# Side-chain replacements in a minibinder against an IclR family regulator

The target is an IclR family transcriptional regulator from Halobacteria.

Target sequence: MNDHIPIKTTKTTFDLLETLVKEGEASLPELASHLEKPTSTVHDHLISLQKLGYVVKEEKTYRVSTRLLDMGESARRRMDVFPPAKREVDELATQTGEHASLAIEENGRTVLLYISKGADALDLGVSEGFRMPMPTNAPGKAILAHLPEDRIDSILNEHGLPSITEKTVTDRTALREQLAEIRERGYAADRGERVEGVRAVAVPILPEGRVQGALTISGPANRMEGKRFEAELPNLLLQSANVVEVQYTLGE

Starting binder sequence: MTFEEFADRNAAERLAKIFRREKARAKRTGDREALERVRRLTRKYIEIYEGKLEDFVEELKRILNS

The predicted pose of the binder on its target:
Amino acid sequence: MNDHIPIKTTKTTFDLLETLVKEGEASLPELASHLEKPTSTVHDHLISLQKLGYVVKEEKTYRVSTRLLDMGESARRRMDVFPPAKREVDELATQTGEHASLAIEENGRTVLLYISKGADALDLGVSEGFRMPMPTNAPGKAILAHLPEDRIDSILNEHGLPSITEKTVTDRTALREQLAEIRERGYAADRGERVEGVRAVAVPILPEGRVQGALTISGPANRMEGKRFEAELPNLLLQSANVVEVQYTLGE
Amino acid sequence: MTFEEFADRNAAERLAKIFRREKARAKRTGDREALERVRRLTRKYIEIYEGKLEDFVEELKRILNS
Repeated sequence: MNDHIPIKTTKTTFDLLETLVKEGEASLPELASHLEKPTSTVHDHLISLQKLGYVVKEEKTYRVSTRLLDMGESARRRMDVFPPAKREVDELATQTGEHASLAIEENGRTVLLYISKGADALDLGVSEGFRMPMPTNAPGKAILAHLPEDRIDSILNEHGLPSITEKTVTDRTALREQLAEIRERGYAADRGERVEGVRAVAVPILPEGRVQGALTISGPANRMEGKRFEAELPNLLLQSANVVEVQYTLGE
Repeated sequence: MTFEEFADRNAAERLAKIFRREKARAKRTGDREALERVRRLTRKYIEIYEGKLEDFVEELKRILNS
């Protein structure tokens, strides 16, 4: 199925919620402008969401309710890879001083499921729940490299290979060559392919050979070079992934 | 100690603790499938660390054979 959304009001409701999350807060006129909808229509959605407890109004602005936190935590707890990986991500952040994360694949997107920031971590402007096109980032490529071929094709057919920076891989043949290289060496690299001046190393989490996610370390390019980037960080990540895989397999 | 040796040893210590704990649990409960999983993974990590962390490999062999 393409982008068809059968119920227009459902789409409008969630577009409104996404706009509030992105903006932090917004007034009715601002929301109507963002959504390209009449103010009366947007107002009716806001009243409904407020009565259902998903939006909070403060004077003339609206924000999402913290009730969404319960929904998000419930979704994350269902991911069996999360409990064993959380501790390892915290350790990676502490040991490296950098931004460390756990990512999964969901609906053909890379999802940052958990983030831990070391003492020197760059502010990447992302939060838990952040979603990315899979070919554009190290964890996405690490996961793609270990998915079944028909799943890779399905993801690429549905989402494409969008260009984010001049360095982003946008050719299917070039991507598949990178995925083969990643499978062979055991880690993925991102050299400014998502954010100019930011590099990342990611390794897949492969309990019993089936990918469940990826661990990532990200930082500014000037700290992500030489032996640190090409050997030390990949090895550290591989060892952390080993611990996660064992915990996942033995005790979940 | 090199960075790589430190990282390997740190992970090895966590793995040994997990293997000891899970083997003891499997024996206490009589869970044959859990015991086989622990043994299979222990053998895997003996192969991975053979030639690198000799004391860790010896510990894993001890866990496997006990």

All structures and binding outcomes described here are computational predictions, and none has been measured.

## Trial 1: L15S

Replacing Leu15 with serine in the binder's first helix is predicted to be damaging. Leucine rests against the target's Val243 and Val246, whereas the serine variant cannot be placed on the target with confidence. A small polar side chain probably leaves these hydrophobic valines poorly covered. The starting sequence remains the working design.

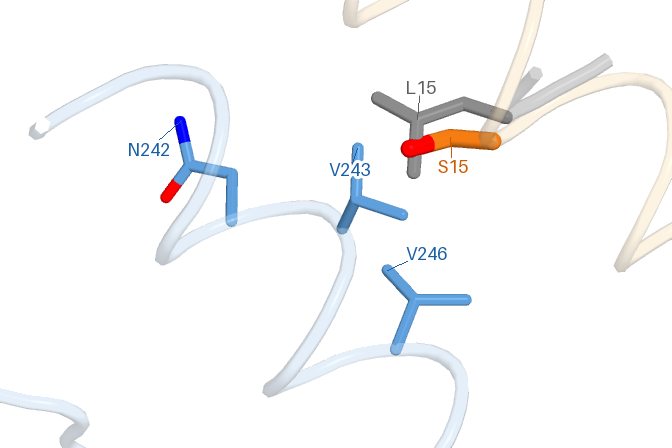
L15S beside target Asn242, Val243 and Val246, with the old side chain in gray, the new one in orange and target residues in blue. Here and below, any dashes link polar atoms that lie close in one sampled model; the text follows the consensus of the predictions, so the two can differ.

## Trial 2: R14K

With lysine in place of Arg14 in the first helix, the binder is far more likely to bind, by the model. Arginine forms a salt bridge with target Glu88 and lies against Val243. Lysine keeps these contacts, packs against Glu88 as well, and adds a salt bridge to target Glu91. Its compact charged tip may fit between the glutamates better than arginine's broad guanidinium group. R14K enters the working design.

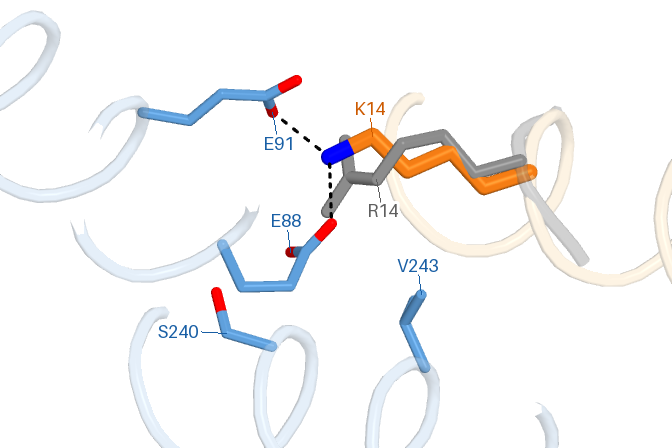
R14K with target Glu88, Glu91, Ser240 and Val243.

## Trial 3: A11D

Aspartate at binder position 11, also in the first helix, is predicted to be severely damaging. Ala11 sits against target Gln239, and after the replacement no reliable bound arrangement emerges. A site that suits a methyl group probably offers too little room or water for a carboxylate. Ala11 is kept.

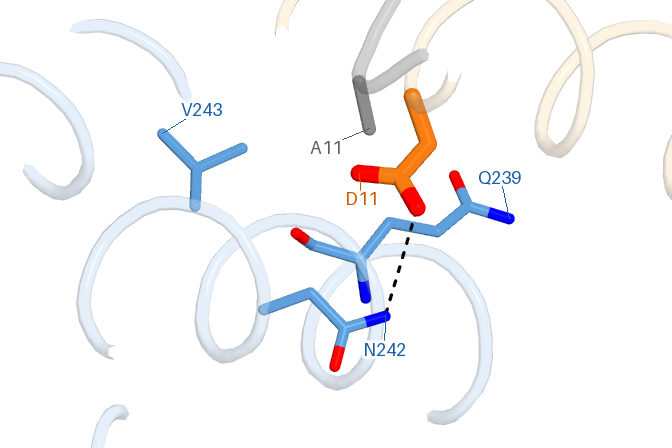
A11D with target Gln239, Asn242 and Val243.

## Trial 4: D8M

Exchanging the first helix's Asp8 for methionine is predicted to be tolerated, with little change either way. Aspartate hydrogen-bonds to target Asn235 and Gln239. Methionine gives up those bonds and leans against Gln239, which may roughly offset the loss in this sequence. The working design retains Asp8.

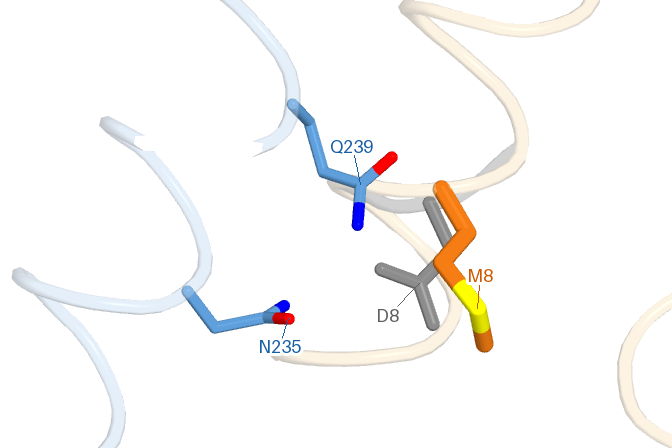
D8M with target Asn235 and Gln239.

## Trial 5: E4R

The replacement E4R, near the start of the first helix, makes the binder less likely to bind, by the model. Glu4 only grazes target Ala231, Glu232 and Asn235, while arginine settles against Asn235. This closer contact does not explain the loss. One possibility is that a positive charge near the amino terminus interacts less favorably with the helix dipole. Glu4 stays.

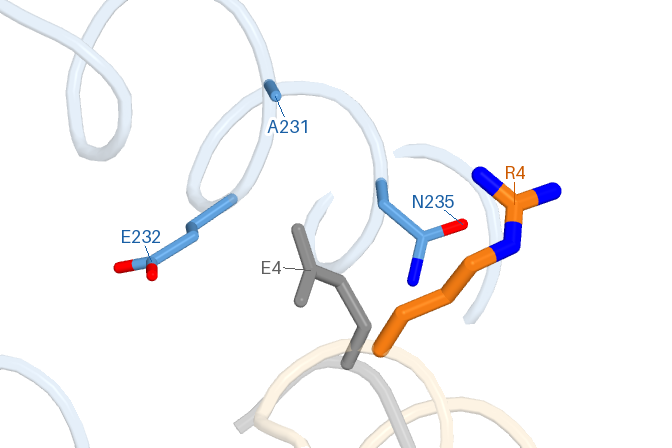
E4R with target Ala231, Glu232 and Asn235.

## Trial 6: V38A

Shortening Val38 to alanine in the binder's second helix is predicted to be damaging. Valine packs against target Leu250, which alanine scarcely reaches. Other contacts shift too: binder Phe19 loses touch with Leu250, and binder Arg37 comes to rest on target Thr249 and Leu250. The arginine apparently cannot make up for the lost hydrophobic packing, and Val38 is retained.

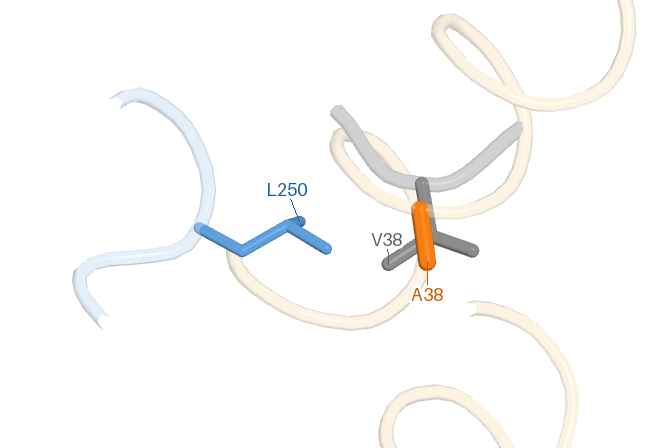
V38A with target Leu250.

## Trial 7: E22F

Phenylalanine in place of Glu22, in the first helix, leaves the binder about as likely to bind, by the model. Glutamate contacts target Leu250, and the aromatic ring extends that contact to target Glu252. Covering more surface evidently does not guarantee a gain. The working design is unchanged.

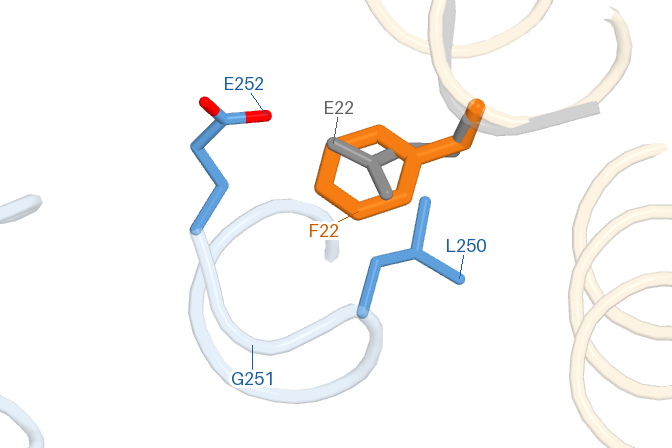
E22F with target Leu250, Gly251 and Glu252.

## Trial 8: E22H

Histidine at the same binder position is predicted to be advantageous. Like phenylalanine, it keeps glutamate's contact with target Leu250, reaches Glu252 and removes a negative charge, so these changes alone cannot account for the gain. A smaller ring able to form hydrogen bonds may better suit this partly polar end of the target. E22H joins R14K in the working design.

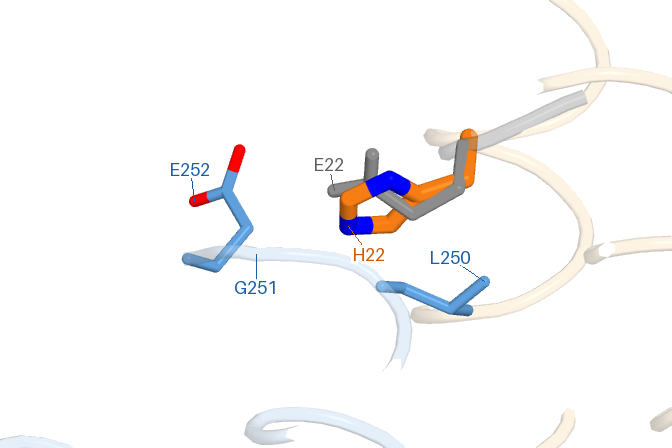
E22H with target Leu250, Gly251 and Glu252.

## Trial 9: K14H

When Lys14 becomes histidine, the model finds the binder far less likely to bind. Lysine pairs with target Glu88 and Glu91 and touches Val243, but the histidine variant has no dependable placement. Histidine is shorter and mostly uncharged at neutral pH, so it probably cannot maintain the salt bridges. Lys14 stays.

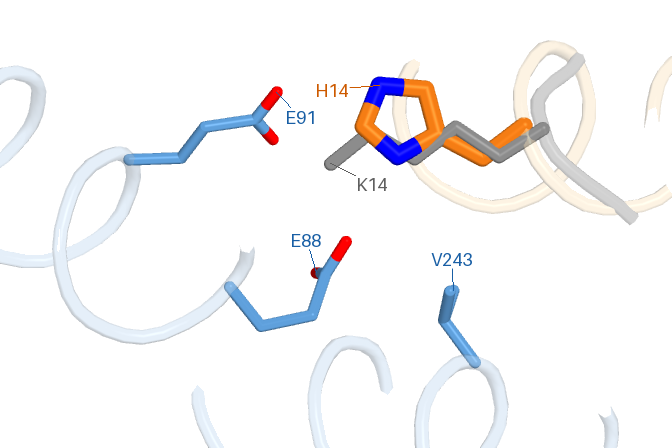
K14H with target Glu88, Glu91 and Val243.

## Trial 10: R37H

In the binder's second helix, R37H is predicted to be damaging. Both arginine and histidine merely brush target Thr249 and Leu250, so the contacts offer no explanation. Histidine's weaker tendency to form a helix may contribute. The working design keeps Arg37.

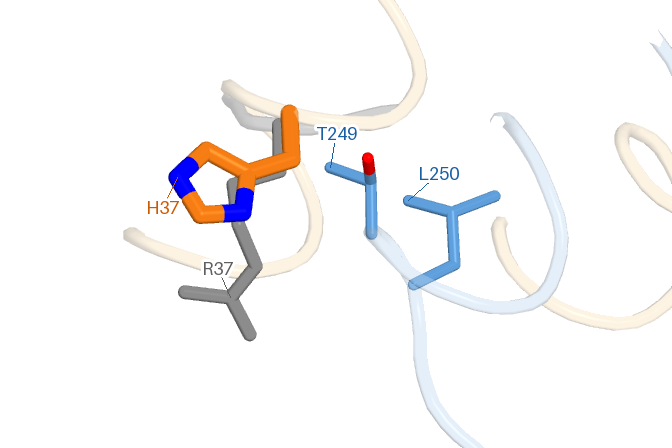
R37H with target Thr249 and Leu250.

## Trial 11: K14Y

Tyrosine in place of binder Lys14 is predicted to be highly damaging. With lysine's charge no longer available to target Glu88 and Glu91, the structure of the complex becomes uncertain. Together with the arginine and histidine variants, this suggests that the site needs a positive charge on a flexible chain, which a neutral ring cannot supply. Lys14 is again retained.

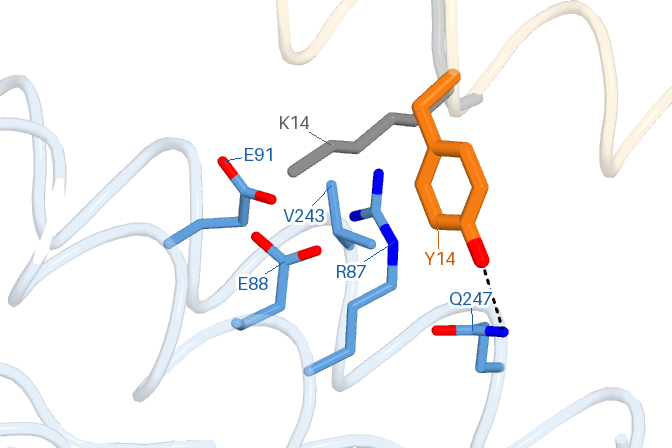
K14Y with target Arg87, Glu88, Glu91, Val243 and Gln247.

## Trial 12: L15W

Enlarging Leu15 to tryptophan leaves the binder much less likely to bind, by the model. Leucine fits against target Val243 and Val246, while the tryptophan variant yields no trustworthy complex. The bulky indole may hold the helices apart. Since serine also fares poorly here, both size and hydrophobicity seem to matter. Leu15 stays.

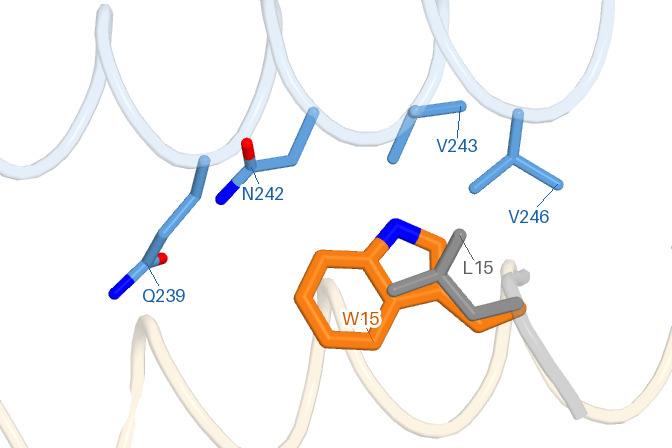
L15W with target Gln239, Asn242, Val243 and Val246.

## Trial 13: L60F

Changing Leu60 to phenylalanine in the binder's third helix is predicted to be advantageous. Neither residue makes lasting contact with the target, although binder Asp8 now packs against target Gln239 in addition to hydrogen-bonding with it. The effect is presumably indirect, perhaps through the way the binder's helices fit together. L60F is carried forward with R14K and E22H.

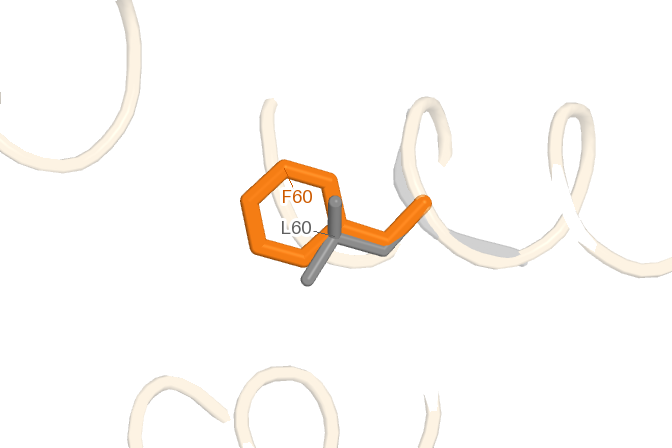
L60F, with no target residue near enough to be drawn.

## Trial 14: E59R

Arginine at the neighboring Glu59 makes the binder less likely to bind, by the model. This position has no consistent target contact before or after the replacement. Elsewhere, a backbone hydrogen bond appears between binder Glu4 and target Asn235, which does not explain the decline. The charge reversal may disturb electrostatics within the binder. Glu59 is kept.

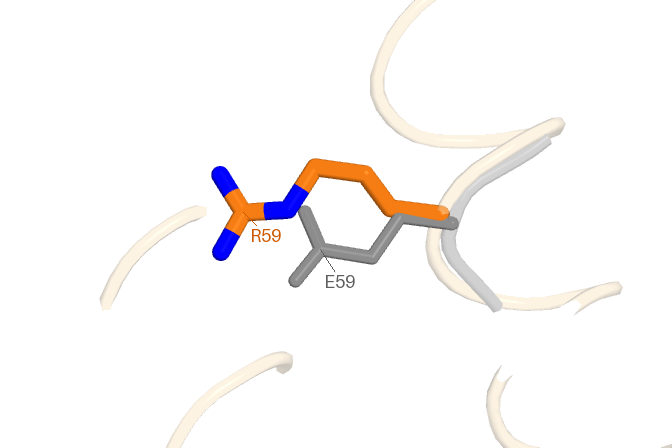
E59R, with no target residue near enough to be drawn.

## Trial 15: D8M

Methionine replaces binder Asp8 again, now alongside E22H and L60F, and is predicted to be severely damaging. Here aspartate both hydrogen-bonds to target Asn235 and Gln239 and packs against Gln239. Methionine keeps only the packing. In trial 4 that packing was a new contact, whereas now it may offer nothing in return for the lost bonds. The comparison does not isolate which intervening replacement is responsible, but it shows that tolerance can depend on the rest of the sequence. Asp8 stays.

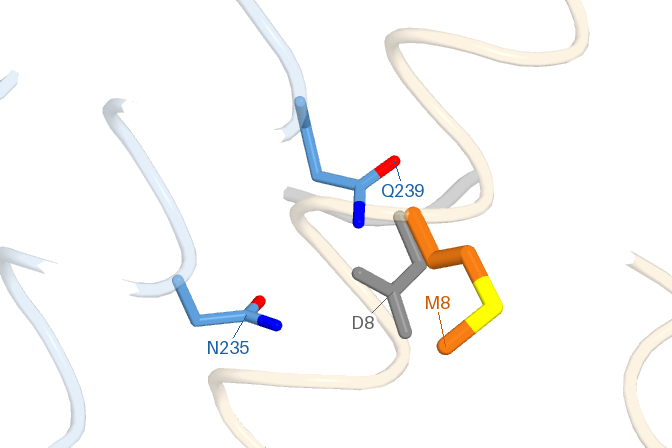
D8M with target Asn235 and Gln239.

## The design with R14K, E22H and L60F

The best design of the series carries R14K, E22H and L60F. By the model, it is far more likely to bind than the starting sequence, and its interface is predicted with confidence.

Final binder sequence: MTFEEFADRNAAEKLAKIFRRHKARAKRTGDREALERVRRLTRKYIEIYEGKLEDFVEEFKRILNS

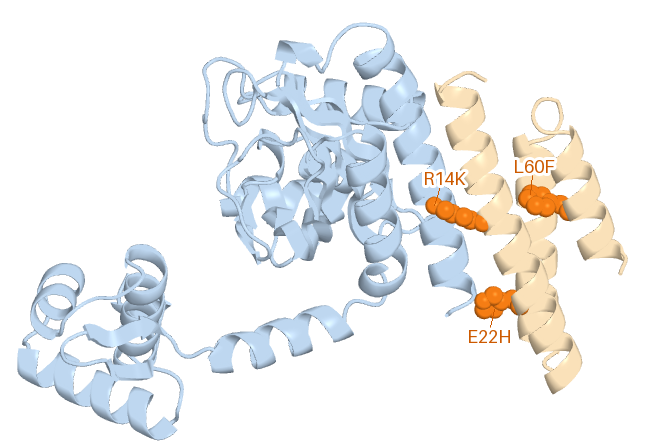
The whole final complex, with the target in pale blue, the binder in pale orange and the side chains changed by R14K, E22H and L60F as orange spheres.

## What this target wants from a binder

The predictions favor a binder whose first and second helices cover the target's carboxy-terminal helix with well-fitted nonpolar side chains. Binder Phe3 and Ala7 meet target Leu236, and binder Ala11 lies against target Gln239. Binder Leu15, Ile18 and Phe19 together cover target Val243, Val246 and Gln247, while binder Val38 and Leu41 pack against target Leu250. Among the variants tried, position 11 does best small and uncharged, position 15 medium-sized and hydrophobic, and position 38 with valine's bulk.

Polar contacts border this strip. The model prefers lysine at binder position 14, where it reaches target Glu88 and Glu91. It also favors histidine at position 22, which in the final complex touches target Leu250 and hydrogen-bonds to the backbone of Gly251, and aspartate at position 8 for target Asn235 and Gln239. Binder Arg40, Tyr45 and Tyr49 make polar contacts with target Glu208, Asn242 and Gln239, respectively, although no trial tests them.

The predictions argue against aspartate at binder position 11, a ring at 14, serine or tryptophan at 15, alanine at 38 and, in the final sequence, methionine at 8. Positions with little or no target contact matter as well: the model favors phenylalanine at 60 and prefers Glu4, Arg37 and Glu59 to the replacements tried.